The target is a DUF177 domain-containing protein from Propionibacteriaceae.

Target sequence: MNARNLDLRDPWVVSVHRLLHGSGEQVALTESLPAPEGLGSPVLGVPEEAPVDLRIRLESVSEGILASGTVSAELVGQCSRCLAYITDRVVSDIQELYFHPGRGAGDEEDLLIVDDHIDLTRPVRDAIIVDLPFSPLCREDCLGLCPSCGADLNDDPDHDHGQAIDPRWAKLAEGIDLAGGDPDN

Starting binder sequence: DLEFLKARKKVAARIKEAKEAIETLPPRLQLEYVTKIITAAQAQMALIRRQQRFYAKIGEKERAELLEELYEELEEVLEELREEFEEIKERQ

Predicted starting complex, target first:
Amino acid sequence: MNARNLDLRDPWVVSVHRLLHGSGEQVALTESLPAPEGLGSPVLGVPEEAPVDLRIRLESVSEGILASGTVSAELVGQCSRCLAYITDRVVSDIQELYFHPGRGAGDEEDLLIVDDHIDLTRPVRDAIIVDLPFSPLCREDCLGLCPSCGADLNDDPDHDHGQAIDPRWAKLAEGIDLAGGDPDN
Amino acid sequence: DLEFLKARKKVAARIKEAKEAIETLPPRLQLEYVTKIITAAQAQMALIRRQQRFYAKIGEKERAELLEELYEELEEVLEELREEFEEIKERQ
């Protein structure tokens, strides 16, 4: 989002004044910033206020400020199969150009320098989101939960309910038979 | 030298694989899953667009063209995901 006014008290809004008006061509930004709300998904993400570690170089170029480096954070969530609480770690690359006022192409996705500041939130959020798994697992071969009782099959892979049936089949058994289906196999 | 593109292609491939897997999920989970894929596709397209414009501005035409091709490919995938989202939503 290209807001005209940045909240200068936001730790994700950083000054590039020295880079724009000083003698240095680049600045190292090695910071640990509190995660904003909604960094990730409901099933796996960075908890709000948890540390997001930045190792970013900012450098002045003719079009504006080039931000490059890495961001990393701890992830918390739940396994998609057994619902166990899990942790993981994401390390994502950043390479983004913030344009001087008037130098962008007018695209909504353009990142802009505003009052000698840049907002790191959007590029970091995008970089992390694209690296998250869609179905996080506690382990690669997780067996999940028993559909009948919810038992963790990883603890008892030979789990047996004795005549328990899948809830989807229970609806069929109640009033709609598998008549016409002949399992002669 | 092409390492920047490998990351973008890897994410794009993951999005396509996830899209193909939607039908394998129980119906009650499909809407949330599609929403996650759409969110990732939108974030990826934003990244590709900004990287494409960066390379175009510094005169790296070949890299910019490769990113534009990937952007267009994902645009089609996103359109299909939005249609699938609506179909799943109607089944709820």
């Amino acid at each position: 989002m290209n807001a005209r006014n940045l909240d200068l008290r936001d730790p994700w809004v950083v000054s590039v004044h020295r880079l724009l008006h000083g003698s240095g061509e680049q600045v190292a930004l090695t910071e640990s910033l509190p995660a904003p709300e909604g960094l990730g998904s409901p099933v796996l993400g960075v908890p709000e206020e948890a540390p997001v570690d930045l190792r970013i170089r900012l450098e002045s170029v003719s079009e504006g400020i080039l931000a490059s480096g890495t961001v990393s954070a701890e992830l918390v969530g739940q396994c998609s199969r057994c619902l166990a609480y899990i942790t993981d770690r994401v390390v994502s690359d950043i390479q983004e150009l913030y344009f001087h006022p008037g130098r962008g192409a007018g695209d909504e996705e353009d990142l802009l320098i505003v009052d000698d500041h840049i907002d790191l939130t959007r590029p970091v959020r995008d970089a992390i989101i694209v690296d998250l798994p869609f179905s996080p697992l506690c382990r690669e071969d997780c067996l999940g939960l028993c559909p009948s009782c919810g038992a963790d099959l990883n603890d008892d892979p030979d789990h047996d309910h004795g005549q328990a049936i899948d809830p989807r089949w229970a609806k069929l058994a109640e009033g709609i038979d598998l008549a016409g289906g002949d399992p002669d196999n | 030298d092409l390492e920047f593109l490998k990351a973008r292609k890897k994410v794009a491939a993951r999005i396509k694989e996830a899209k193909e897997a939607i039908e394998t999920l129980p119906p009650r989970l499909q809407l949330e899953y599609v929403t996650k894929i759409i969110t990732a596709a939108q974030a990826q397209m934003a990244l590709i667009r900004r990287q494409q414009r960066f390379y175009a501005k510094i005169g790296e035409k070949e890299r910019a063209e490769l990113l534009e091709e990937l952007y267009e490919e994902l645009e089609e995938v996103l359109e299909e995901l939005r249609e699938e989202f609506e179909e799943i939503k109607e089944r709820q």

Nothing here was measured: every structure and every effect on binding is a computer prediction.

Problem: How does the binder fare with I37A, A46F and R53Y, all in its second helix?

Solution: The step is predicted to be very damaging, and no reliable complex emerges. Binder I37 had packed against target F134, A46 against E109, and R53 had formed salt bridges with D107 and D110. Lost packing, crowding or lost charge pairing could each be responsible.

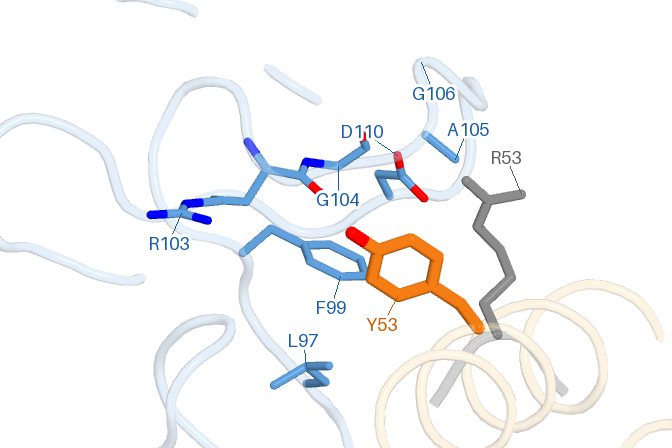
R53Y overlaid on the earlier pose near target F99 and D110, with the old side chain gray, the new one orange and target residues blue. Dashes in these pictures mark polar contacts in a single prediction; some don't hold up in repeat predictions, and the text doesn't count them.

Problem: What do A18V, in the first helix, and Y55G, in the second, do?

Solution: Much weaker binding is predicted. Binder V18 still touches target F134, but G55 loses the tyrosine's hydrogen bond to target Q95. The binder shifts, and its Y33 and K36 let go of F134. Glycine may also destabilize the helix.

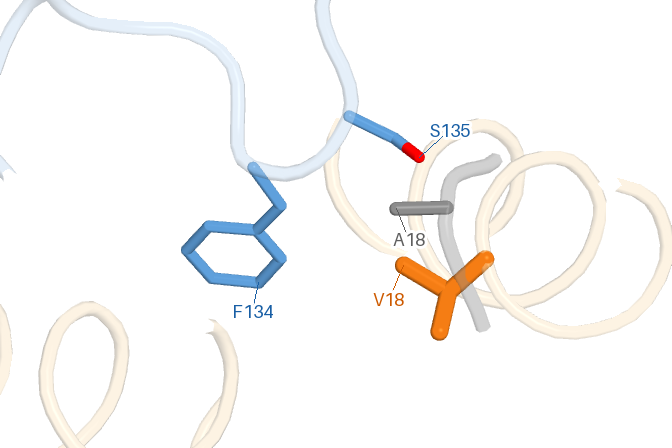
A18V beside target F134 and S135, with the old binder overlaid on the new pose.

Problem: What follows from K36Y and Q51L?

Solution: These changes are expected to hurt. Binder Y36 packs against target S41, P42 and F134, trading a backbone hydrogen bond with F134 for one with I129. Binder Y33 and I37 lose F134, perhaps displaced by the ring, and L51 gives up a faint contact with target Q95.

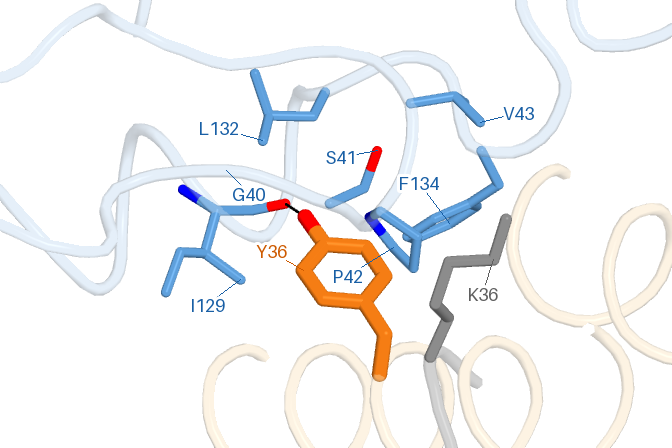
K36Y among target S41, P42, I129 and F134.

Problem: How does A46Y with R49A compare?

Solution: The pair is predicted to be severely damaging, leaving no dependable pose. Binder A46 had rested against target E109, while R49 only grazed D107 and E109. Both steps with a large aromatic at 46 lose the pose, suggesting limited room, though neither isolates it.

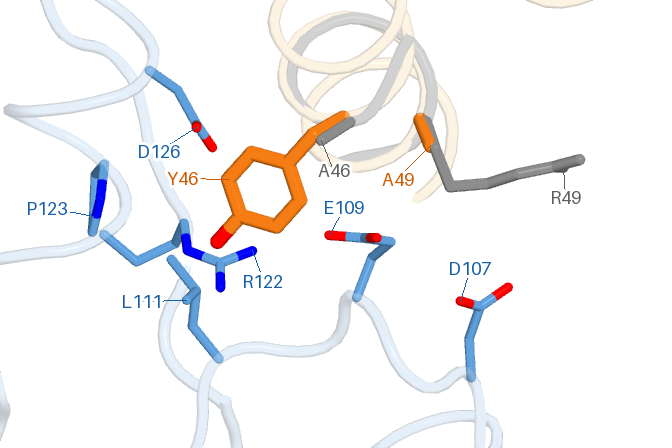
A46Y and R49A overlaid on the earlier pose near target D107, E109 and R122.

Problem: What about K36R, L47R and I58F?

Solution: This binder is predicted to bind more tightly and becomes the parent sequence. Its R36 keeps the backbone hydrogen bond to target F134 and adds packing on P42 and V43. Binder R47 packs against target D126 and V130 as leucine did, while its charged tip reaches D93. Binder F58 finds target V61, where isoleucine had no steady partner. Any of the three may contribute.

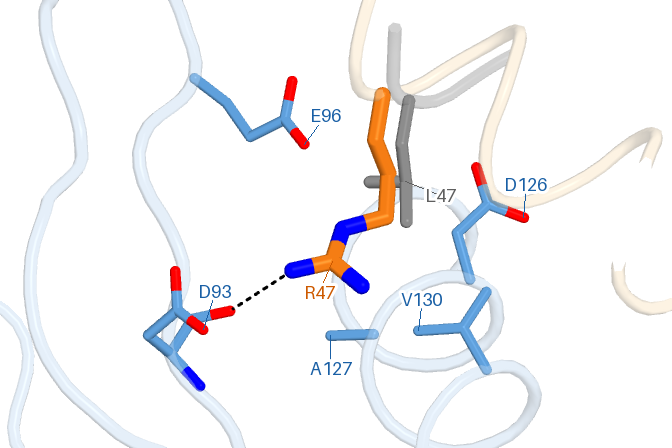
L47R with target D93, D126, A127 and V130.

Problem: What is the effect of R8N and Q51H?

Solution: They are predicted to be tolerated, with no clear gain, so the parent sequence stays. Binder N8, in the first helix, loses arginine's salt bridge with target D93, which therefore seems dispensable. Binder H51 hydrogen-bonds to target Q95 as glutamine did, now through that residue's backbone.

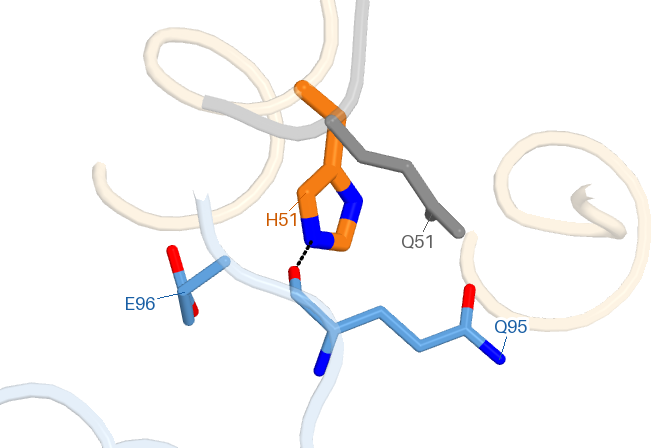
Q51H beside target Q95 and E96.

Problem: How do A40L, R47I and R50K fare?

Solution: They are expected to hurt badly, and the binder finds no credible placement. Leucine adds bulk where binder A40 met target F134, and I47 cannot pair with target D93. Binder R50 had bridged target E96, E109 and D126; lysine keeps the charge but may not span that acidic cluster.

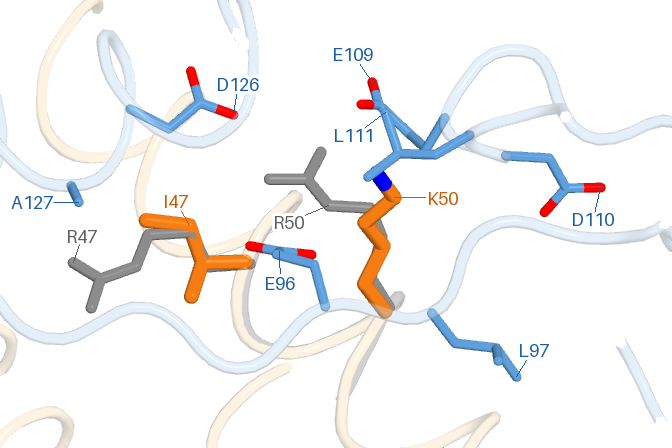
R50K and R47I overlaid on the earlier pose near target E96, E109 and D126.

Problem: What happens with T39Y, Q44F and F58L?

Solution: The variant is predicted to bind more weakly. Binder Y39 only brushes target I129, which threonine packed against, and F44 simply retains glutamine's contact with target V130. Binder L58 loses target V61. The added rings apparently offer nothing to offset these losses.

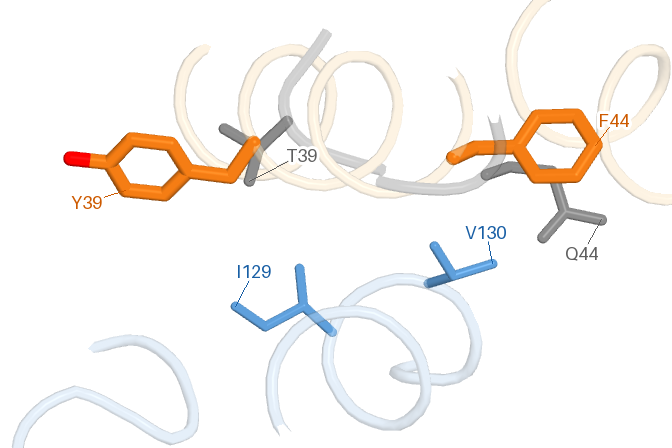
T39Y and Q44F beside target I129 and V130.

Problem: What do A43V and R47H do?

Solution: Far weaker binding is expected. Binder V43 loses alanine's packing on target D126. Binder H47 hydrogen-bonds to D126 but gives up target D93, A127 and V130. The pose shifts, possibly because branched valine fits poorly against the target's helix or because histidine lacks arginine's reach.

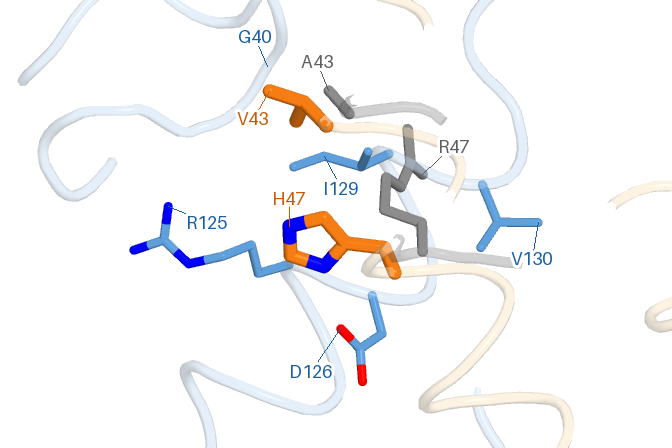
R47H and A43V near target D126, I129 and V130, with the old binder overlaid on the new pose.

Problem: What comes of A40M, A46H and K57R?

Solution: The step is predicted to be damaging. Yet binder M40 adds target V130 to its F134 contact, H46 hydrogen-bonds to target E109, and R57 gains a salt bridge with target E63 and backbone hydrogen bonds to R103 and G104. Binder R36 loses target P42 and F54 trades Q95 for L97, but the contacts do not clearly explain the decline.

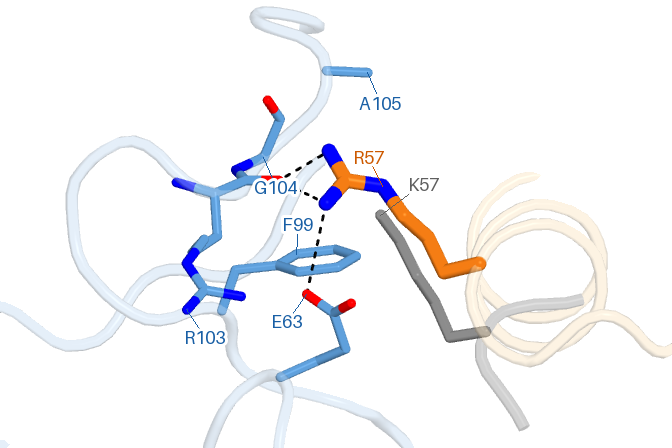
K57R with target E63, F99, R103 and G104.

Problem: How does the binder respond to R8A, Q42E and R47A?

Solution: It is predicted to bind much more weakly. Binder A8 and A47 both lose target D93, and A47 also abandons D126, A127 and V130. Binder position 42 has no steady partner either way. Since losing R8 was tolerated earlier, R47A is the likeliest cause, though added negative charge near an acidic surface could matter.

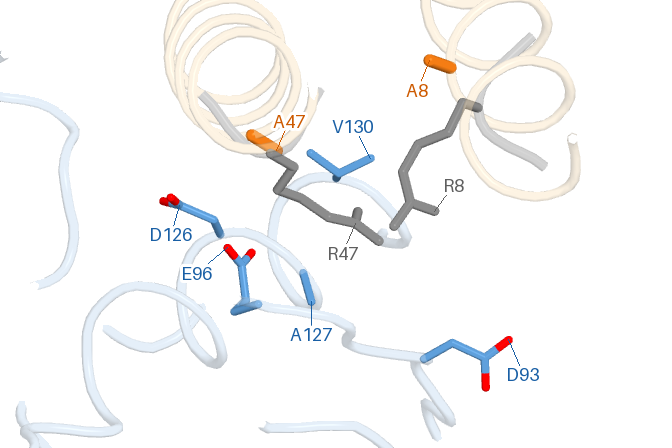
R47A and R8A near target D93, D126 and V130.

Problem: What about A18G and K57A?

Solution: This pair is predicted to be advantageous and gives the new parent sequence. Binder G18 now only skims target F134, A57 still packs against target E63, and binder F54 moves from target Q95 to L97. Smaller side chains may let the helices settle, but the contacts offer no clear explanation.

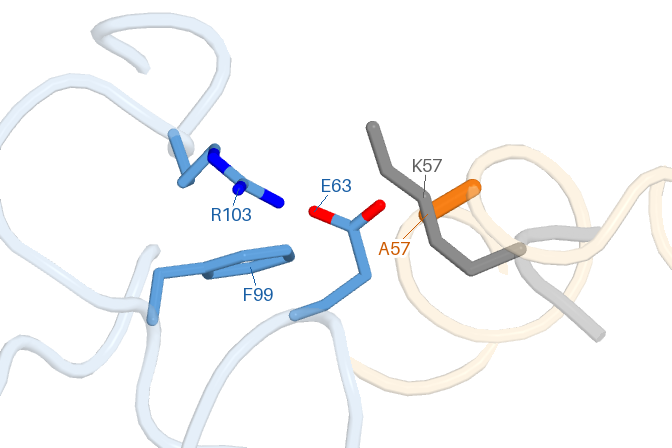
K57A near target E63, F99 and R103.

Problem: What is the effect of A21E, in the first helix, with I37V?

Solution: The changes are expected to help, and both join the parent sequence. Binder position 21 has no steady target contact before or after, and V37 keeps isoleucine's packing on target F134. Binder R36, T39 and R49 gain target S41, I129 and D107 respectively, perhaps reflecting a closer fit, although R53 loses its salt bridge with D107.

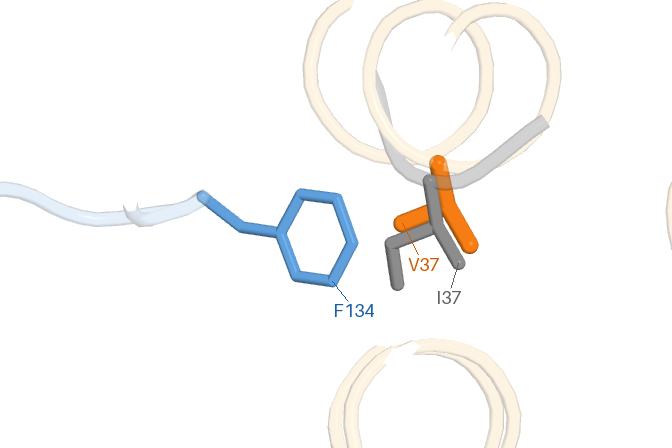
I37V beside target F134.

Problem: How do V37I, R50K and A57K fare?

Solution: The combination is predicted to be highly damaging, with no trustworthy pose. Binder V37 had touched target F134, and A57 target F99, but both revert to residues that earlier complexes accommodated. Suspicion therefore falls again on R50K, since arginine's broad tip can engage target E96, E109 and D126 together.

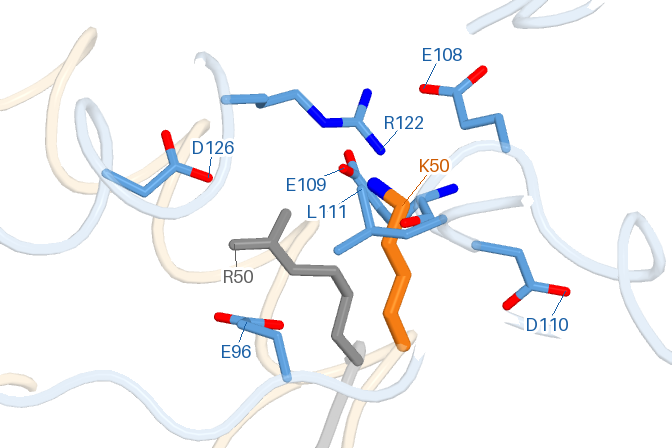
R50K overlaid on the earlier pose among target E96, E109, R122 and D126.

Problem: What follows from R14D and F58N?

Solution: Weaker binding is predicted. Binder R14, in the first helix, had hydrogen-bonded to the backbone of target V130 and L132; short, acidic aspartate cannot donate those bonds. Binder N58 also loses the ring's packing on target V61 and E63.

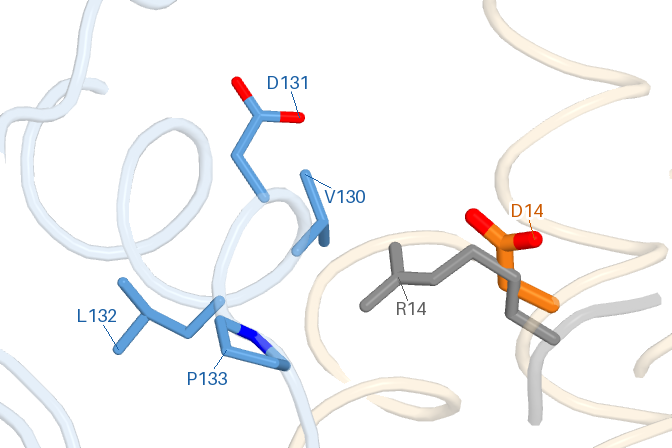
R14D near target V130, D131 and L132.

Problem: What do A43R and F58Y do?

Solution: They are expected to hurt. Binder R43 forms a salt bridge with target D126 but sits close to positively charged R122, and Y58 leaves target V61 and E63 for S62. The pose shifts and binder R36 loses target S41, V43 and F134. As with valine, position 43 may lack room.

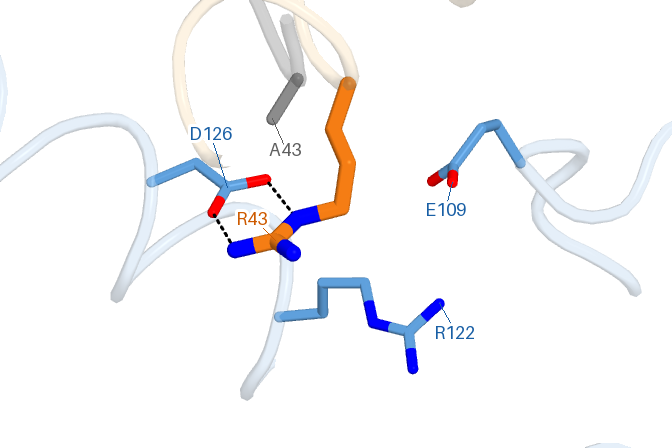
A43R with target E109, R122 and D126, with the old binder overlaid on the new pose.

The best design carries A18G, A21E, K36R, I37V, L47R, K57A and I58F. It has a confidently modelled interface and is predicted to bind much more tightly than the starting binder.

Final sequence: DLEFLKARKKVAARIKEGKEEIETLPPRLQLEYVTRVITAAQAQMARIRRQQRFYAAFGEKERAELLEELYEELEEVLEELREEFEEIKERQ

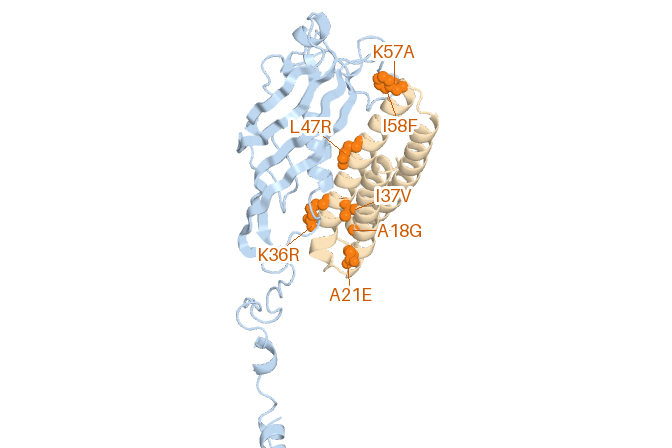
The final complex, with the target pale blue, the binder pale orange and side chains that differ from the start as orange spheres.

The predictions favor a binder that surrounds target F134 with Y33, a modest hydrophobic residue at 37 and alanine at 40, while binder R14 and R36 hydrogen-bond to the nearby target backbone. They favor arginine at binder 50 for the acidic cluster of target E96, E109 and D126, with binder R49 and R53 pairing with target D107 and D110. Binder 47 suits a long side chain, preferably arginine, lying across target D126, A127 and V130. Further along, binder F54, A57 and F58 cover target L97, F99 and V61.

Because changes always came in groups, the warnings are inferences. The predictions disfavor extra bulk at binder 40, 43 and 46, lysine at 50, shortening 14 or 47, and replacing F58.